# A nanobody against a bacterial gamma-butyrobetaine hydroxylase-like domain

The starting design is a 121-residue nanobody that lays CDR3, CDR2 and part of its framework across the strands and loops of its target, a bacterial gamma-butyrobetaine hydroxylase-like N-terminal domain-containing protein. No experiment stands behind these structures or binding outcomes; all are predictions.

Target: MRPLDIQPIGNELAIKWEDGTESFISLEKLRRHCPCAGCKGEMDVMGNVYKAPDQPLNARAFQLLRIANVGSYAIQPVWADGHATGLYTFDYLRKVSQAD

Starting design: DVQLQESGGGSVQAGGSLTLSCTASGLTSSNYNMGWYRQAPGKERELIATINSDGTPLYKDSVQGRFIITRDNTGDNTKSTVTLQMNRLKPEDTAVYYCNTFETYSDDETWGQGTRVTVSS

This is the structural model for those sequences.
């Protein structure tokens, strides 16, 4: 499933999908579901998951400077706090949009 | 095709101010956004400020409160000028500054040639 258009509107990301459906994801929800290793933790060769202790996110962590396209399958948000390590596939965006 | 012309770079003492200007021409829509990037010696290019088509500015933490991006929304929709007012400059702001245009969901971008800013301690 591919998006036809993705626009930040207010504090939400609006996605128009190729099947005619639309999704709205708050920027806070989008950031809190960041899939990068720093946000989710990394697994070592022994199977242990290591994650640095969480720091409180400030308001700029939820301000979206830009969205970069990655190939034809993903986006990479660039946040005002300098975080830009999350690669959100279109399938993952749809999953996040449907999660409560 | 979109073309960008940057100006306003130069040398300044720490604590000083500079204003960068970027004029985009050949625009075919009103839906473009503009951004300022910088690249310090030995560093990767980083996005520091954006201004969307309606004039809403956003800033990276490192420049928030010191840099001001503004956009001329009163002109011809085939041409637009964006400025970056840089205040309380620090030696770490020394970099080549690039203006860029982009649409929100698109691979299409246009980059300026870069303008050097040097901040002496």
């Amino acid at each position: 499933m591919r998006p036809l258009d993705i626009q930040p509107i207010g504090n939400e990301l609006a996605i128009k999908w190729e099947d005619g459906t639309e999704s709205f994801i708050s920027l806070e929800k989008l950031r809190r579901h960041c899939p990068c290793a720093g946000c989710k933790g990394e697994m070592d060769v022994m199977g242990n998951v290591y994650k640095a202790p969480d720091q409180p996110l400030n308001a700029r962590a939820f301000q979206l400077l830009r969205i970069a396209n990655v190939g034809s399958y993903a986006i990479q948000p660039v946040w005002a706090d300098g975080h830009a390590t999350g690669l959100y596939t279109f399938d993952y965006l749809r999953k996040v949009s449907q999660a409560d | 095709d979109v073309q960008l012309q940057e100006s306003g770079g130069g040398s300044v003492q720490a604590g000083g101010s500079l204003t960068l200007s970027c004029t985009a021409s050949g625009l075919t829509s009103s839906n473009y956004n503009m951004g300022w990037y910088r690249q310090a010696p030995g560093k990767e290019r980083e996005l520091i400020a954006t201004i969307n088509s309606d004039g809403t500015p956003l800033y990276k933490d490192s420049v928030q409160g010191r840099f001001i991006i503004t956009r001329d929304n009163t002109g011809d929709n085939t041409k637009s000028t964006v400025t970056l007012q840089m205040n309380r400059l620090k030696p770490e702001d020394t970099a080549v500054y690039y203006c860029n245009t982009f649409e929100t969901y698109s691979d299409d971008e246009t980059w300026g040639q870069g303008t050097r800013v040097t901040v002496s301690s």

Numbering is sequential along each chain, not by an antibody scheme. In CDR3, Tyr105 lies against target residues Pro3 to Ile6, while Phe102 and Glu109 join framework Tyr37 around the target's Arg66. Binder Leu47, Thr50 and Leu58 gather on target Leu65, and binder Asp61 forms a salt bridge with target Arg60. Each mutant is made from and compared with the current lead, initially this design.

## CDR3 and the neighbouring CDR2 contacts

Y59H/T104E changes a tyrosine that grazes target Arg60, Leu65 and Ala80, and a threonine resting on target Pro8. In this mutant, interaction is predicted to be strongly disfavoured. No reliable pose emerges. A carboxylate may suit the nonpolar proline poorly, but either mutation could be responsible.

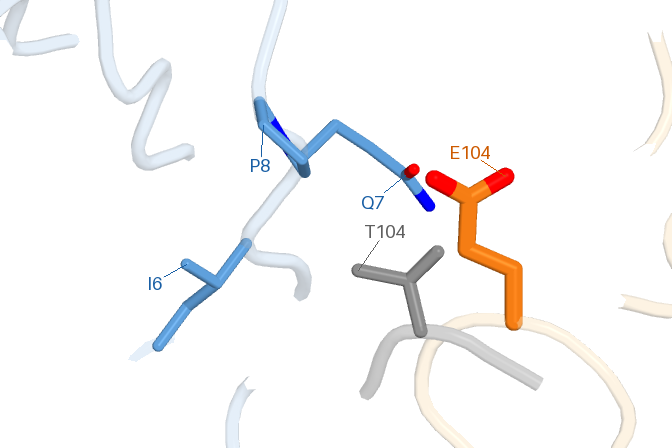
T104E overlaid on the lead's pose, with the old side chain gray, the new one orange, and target Ile6, Gln7 and Pro8 blue. Dashes in these pictures mark polar contacts in a single prediction; the text goes by what most predictions agree on, which may be fewer bonds.

Y105F/E109D removes the hydroxyl from the ring covering target Pro3, Leu4, Asp5, Ile6 and Asn69, and shortens the acid paired with target Arg66. Modelling suggests better binding, and both mutations enter the current lead. Phe105 keeps those contacts and adds target Phe90, Asp109 retains the salt bridge, and binder Thr104 now reaches target Ile67. A less polar ring plausibly suits this largely hydrophobic patch, though the two mutations' contributions are not separated.

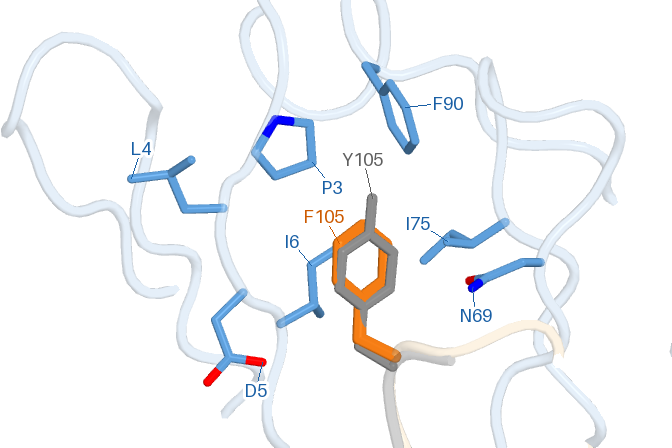
Y105F among target Pro3, Leu4, Asp5, Ile6, Asn69, Ile75 and Phe90.

L58Y/S106R enlarges a leucine lying against target Gln63 and Leu65, and a serine whose backbone hydrogen-bonds to target Asn69. The pair is expected to weaken the complex greatly. The binder cannot be placed with confidence, perhaps because one or both sites lack room.

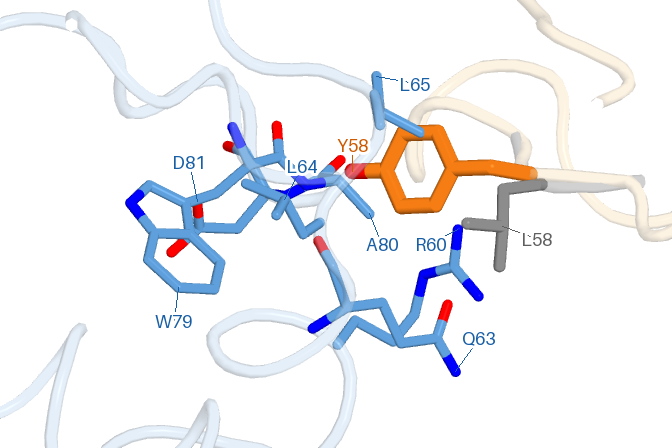
L58Y overlaid on the lead's pose, with target Arg60, Gln63, Leu64, Leu65, Trp79, Ala80 and Asp81.

F102I replaces the ring resting against target Arg66. Its computed effect on binding is strongly negative, and no dependable pose results. A flat aromatic face probably supports the arginine in a way that branched isoleucine cannot.

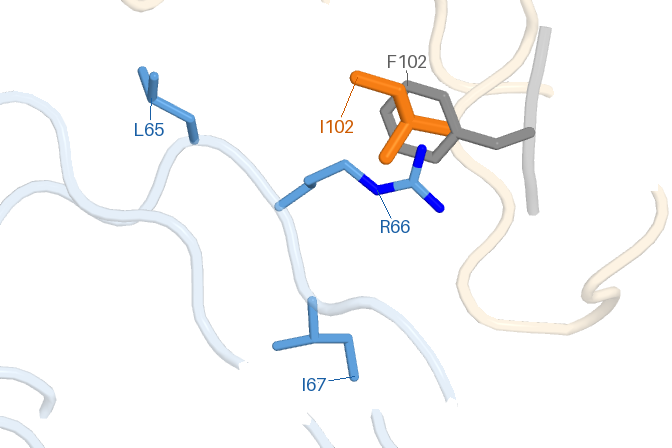
F102I overlaid on the lead's pose, beside target Leu65, Arg66 and Ile67.

Y59R/S106N alters two residues whose backbones, in the current lead, hydrogen-bond to target Arg60 and Asn69 respectively. Interaction is predicted to be heavily disfavoured. Both new residues only brush the target, and binder Thr104 loses its hydrogen bond to target Gln7 and its contact with Ile67, although binder Asp107 gains packing against Asn69. Repulsion between the new arginine and target Arg60 may contribute.

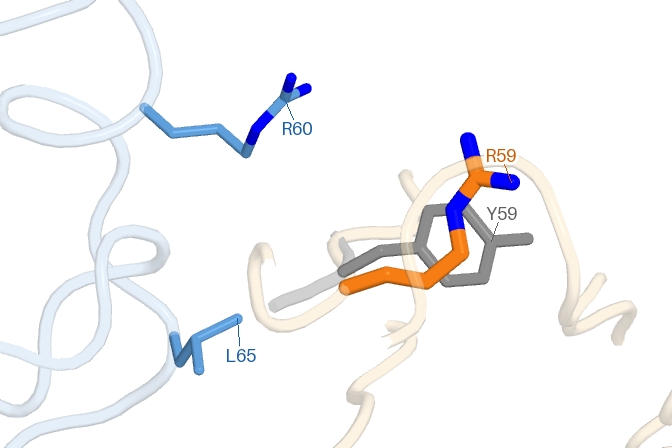
Y59R near target Arg60 and Leu65.

## The surface around target Pro8

T104I/S106G replaces the threonine that hydrogen-bonds to target Gln7 and touches Gln7, Pro8 and Ile67, and strips the side chain from the serine beside target Asn69. Modelling suggests poorer binding. Gly106 keeps the backbone hydrogen bond, but Ile104 touches only Pro8. Binder Thr50 also loses its hydrogen bond to target Leu65, and Phe105 its contact with target Phe90. Losing a polar anchor at 104, loosening the loop with glycine, or both could explain this.

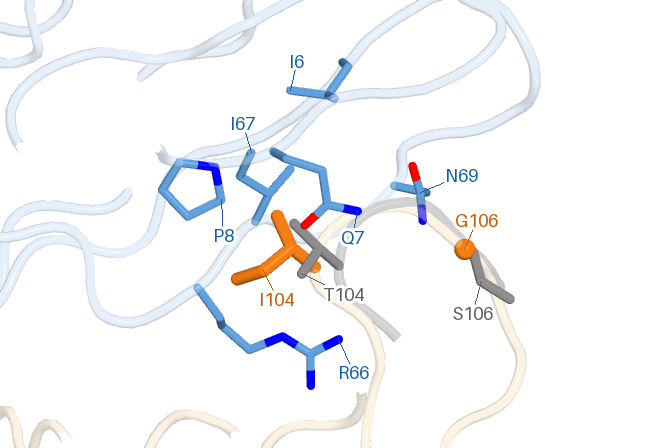
T104I/S106G with target Ile6, Gln7, Pro8, Arg66, Ile67 and Asn69.

T104H changes that same threonine alone. It is expected to strengthen the complex, and it joins the current lead. His104 gives up target Gln7 but lies against Pro8, Arg66 and Ile67, and hydrogen-bonds to the backbone of Ile67. The imidazole appears to offer a broader packing surface while still supplying a polar anchor.

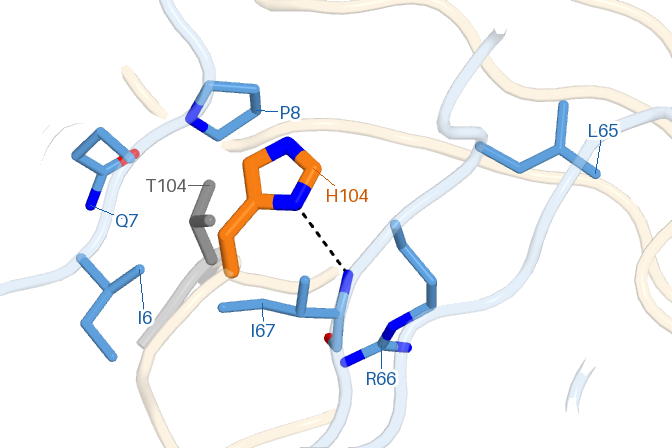
T104H with target Ile6, Gln7, Pro8, Leu65, Arg66 and Ile67.

## The patches around target Leu65 and Ile6

L58D/Y59V puts an acid in place of the leucine on target Gln63 and Leu65, and shrinks the lightly engaged tyrosine next to it. The predicted effect on binding is strongly negative. No reliable pose is found; burying a charge against Leu65 is a plausible cost, though the valine may matter too.

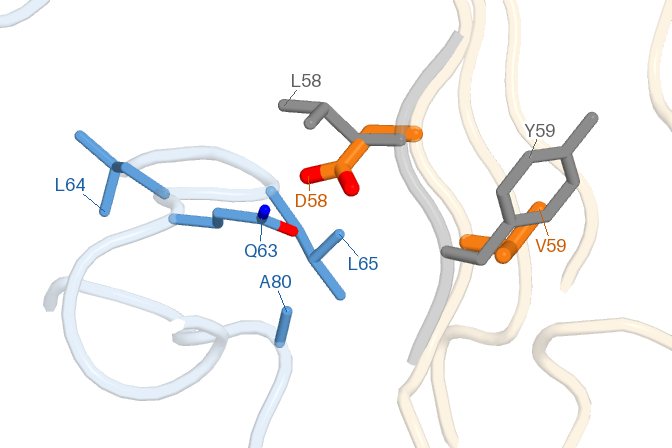
L58D/Y59V overlaid on the lead's pose, with target Gln63, Leu64, Leu65 and Ala80.

F105R replaces the ring that now contacts target Pro3 through Ile6, Asn69, Ile75 and Phe90. In this mutant, interaction is predicted to be sharply disfavoured. The binder has no convincing placement, probably because a charged group suits this mostly nonpolar pocket poorly.

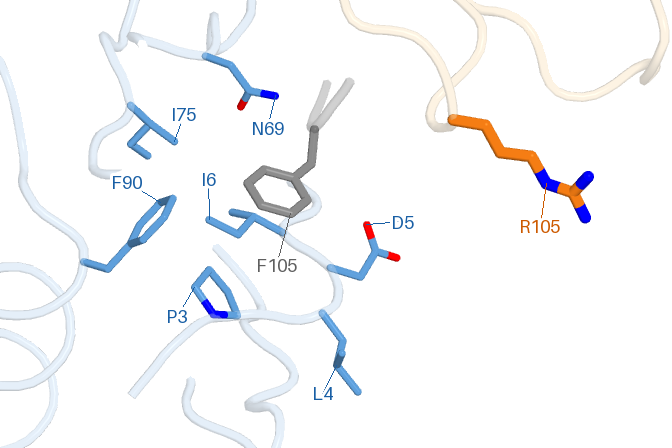
F105R overlaid on the lead's pose, among target Pro3 to Ile6, Asn69, Ile75 and Phe90.

F105L offers the same pocket a smaller hydrophobic side chain. Modelling suggests much poorer binding, with no trustworthy pose. Hydrophobicity alone seems insufficient, and the ring's reach and flat shape probably count as well.

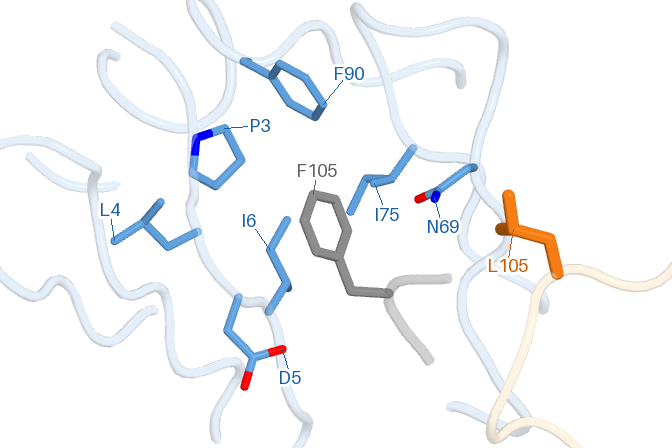
F105L overlaid on the lead's pose, among target Pro3 to Ile6, Asn69, Ile75 and Phe90.

H104E/S106T exchanges the histidine on target Pro8, Arg66 and Ile67, along with a serine that now only skims target Asn69. The pair is expected to weaken the complex severely, and the pose is unresolved. Glutamate lacks histidine's ring and cannot ordinarily donate a hydrogen bond, which may matter, but neither mutant containing Glu104 tests it alone.

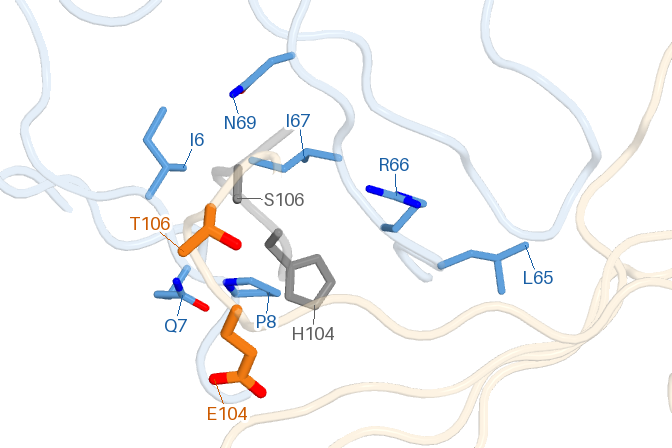
H104E/S106T overlaid on the lead's pose, with target Ile6 to Pro8, Leu65 to Ile67, and Asn69.

T50F replaces a threonine that touches target Leu65 and hydrogen-bonds to its backbone. The computed effect is strongly negative, leaving no dependable pose. Phenylalanine has no hydroxyl for that bond and probably crowds the site.

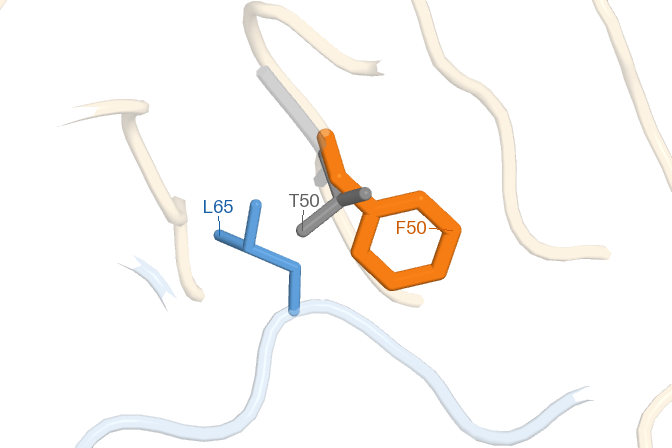
T50F overlaid on the lead's pose, beside target Leu65.

## CDR3 beside target Asn69

F105Y restores the original hydroxyl to the ring seated among target Ile6, Asn69, Ile75 and Phe90. Interaction is predicted to be strongly disfavoured, and no reliable pose emerges. The starting design does accommodate tyrosine, so its cost seems to depend on context. With His104 and Asp109 present, the loop may leave less room for a hydroxyl, though the contacts do not establish this.

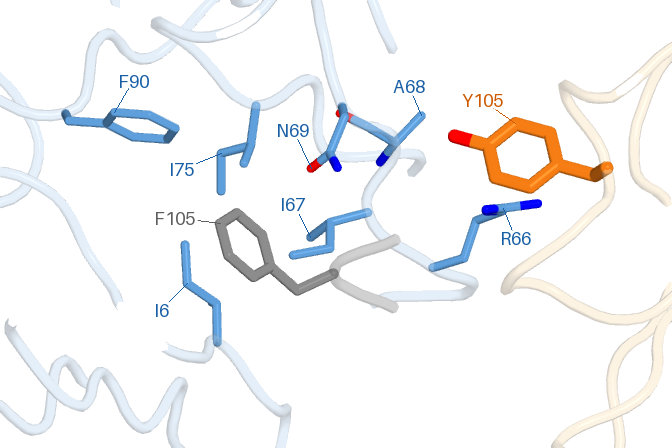
F105Y overlaid on the lead's pose, with target Ile6, Arg66 to Asn69, Ile75 and Phe90.

D107Y replaces an aspartate hydrogen-bonded to target Asn69. Modelling suggests far poorer binding, without a credible placement. Loss of that bond, the added bulk, or both may unsettle the loop.

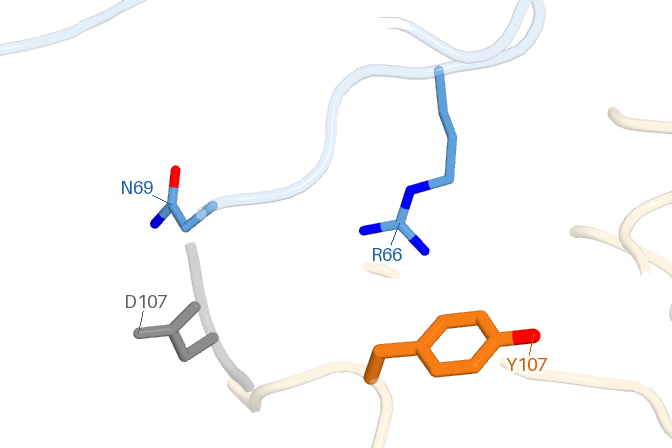
D107Y overlaid on the lead's pose, near target Arg66 and Asn69.

F105D substitutes a short acid for the ring against target Ile6, Ile75 and Phe90. It is expected to weaken the complex greatly, and the binder's position is uncertain. Aspartate would probably underfill the pocket while bringing negative charge near target Asp5.

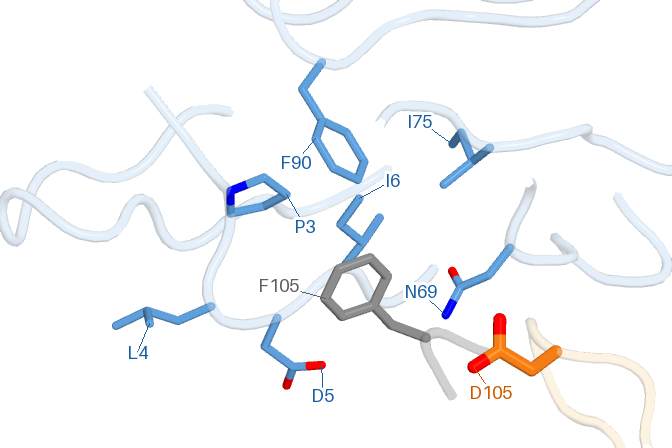
F105D overlaid on the lead's pose, among target Pro3 to Ile6, Asn69, Ile75 and Phe90.

## CDR2 and the partners of target Arg66

Y59S/F102Y trims the tyrosine that grazes target Arg60, Leu65 and Ala80, and adds a hydroxyl to the ring on target Arg66. The predicted effect on binding is negative. Tyr102 stays on Arg66, and the Ser59 backbone hydrogen-bonds to Arg60. Binder Leu58 gains target Leu64 and Ala80, and binder Lys60 meets target Gly82. These added contacts do not explain the decline.

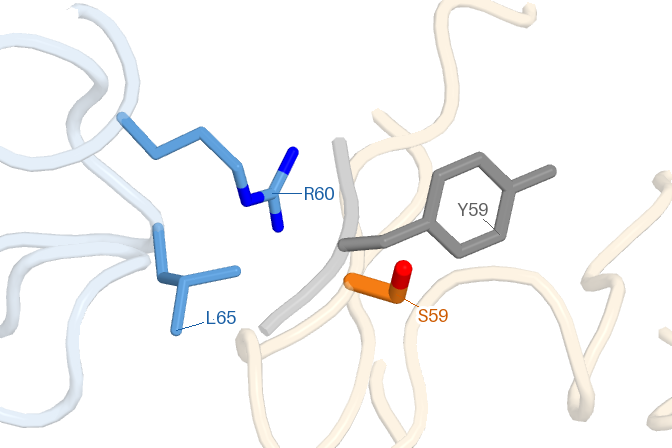
Y59S near target Arg60 and Leu65.

L58F/D109A enlarges the leucine on target Gln63 and Leu65 and removes the acid paired with target Arg66. Interaction is predicted to be heavily disfavoured, with no reliable pose. Alanine cannot form the salt bridge, a likely cost, but crowding at position 58 could also contribute.

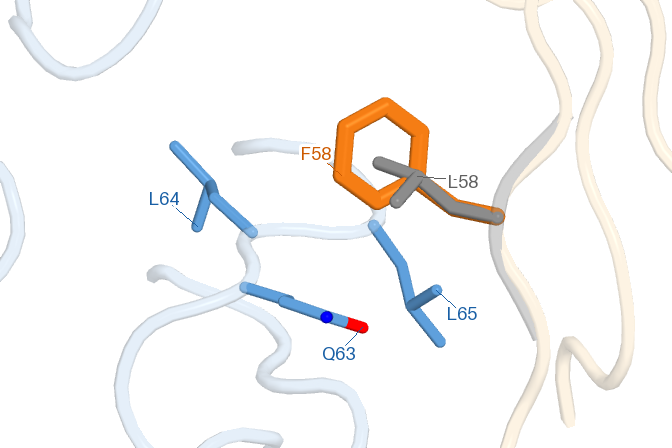
L58F overlaid on the lead's pose, with target Gln63, Leu64 and Leu65.

## The whole interface

The best design carries T104H/Y105F/E109D. It is predicted to bind far better than the starting design, with moderate confidence in the modelled interface.

Final design: DVQLQESGGGSVQAGGSLTLSCTASGLTSSNYNMGWYRQAPGKERELIATINSDGTPLYKDSVQGRFIITRDNTGDNTKSTVTLQMNRLKPEDTAVYYCNTFEHFSDDDTWGQGTRVTVSS

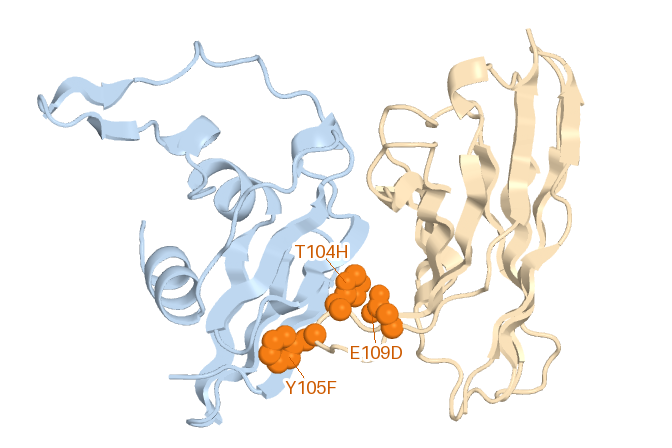
The final complex, with the target pale blue, the binder pale orange, and side chains that differ from the start as orange spheres.

The predictions favor a binder with phenylalanine at 105, in the pocket lined by target Ile6, Ile75 and Phe90, and histidine at 104, combining packing with a hydrogen bond to the target's Ile67 backbone. Target Arg66 is best served by an aromatic ring at binder position 102, an acid at 109 and a hydrogen bond from Tyr37, while binder Asp107 holds target Asn69. Around target Leu65, the favored arrangement keeps small, hydrogen-bonding Thr50 and aliphatic Leu47 and Leu58. Framework Asp61 and Gln64 engage target Arg60, though no framework position is tested by mutation.

The predictions argue against charged, smaller or hydroxyl-bearing replacements for Phe105 in this design, isoleucine at 102, and bulky rings at 50 or 107. Mutations at 58, 59 and 106, glutamate or isoleucine at 104, and alanine at 109 also fare poorly, but they appear only in pairs, so their individual costs remain uncertain.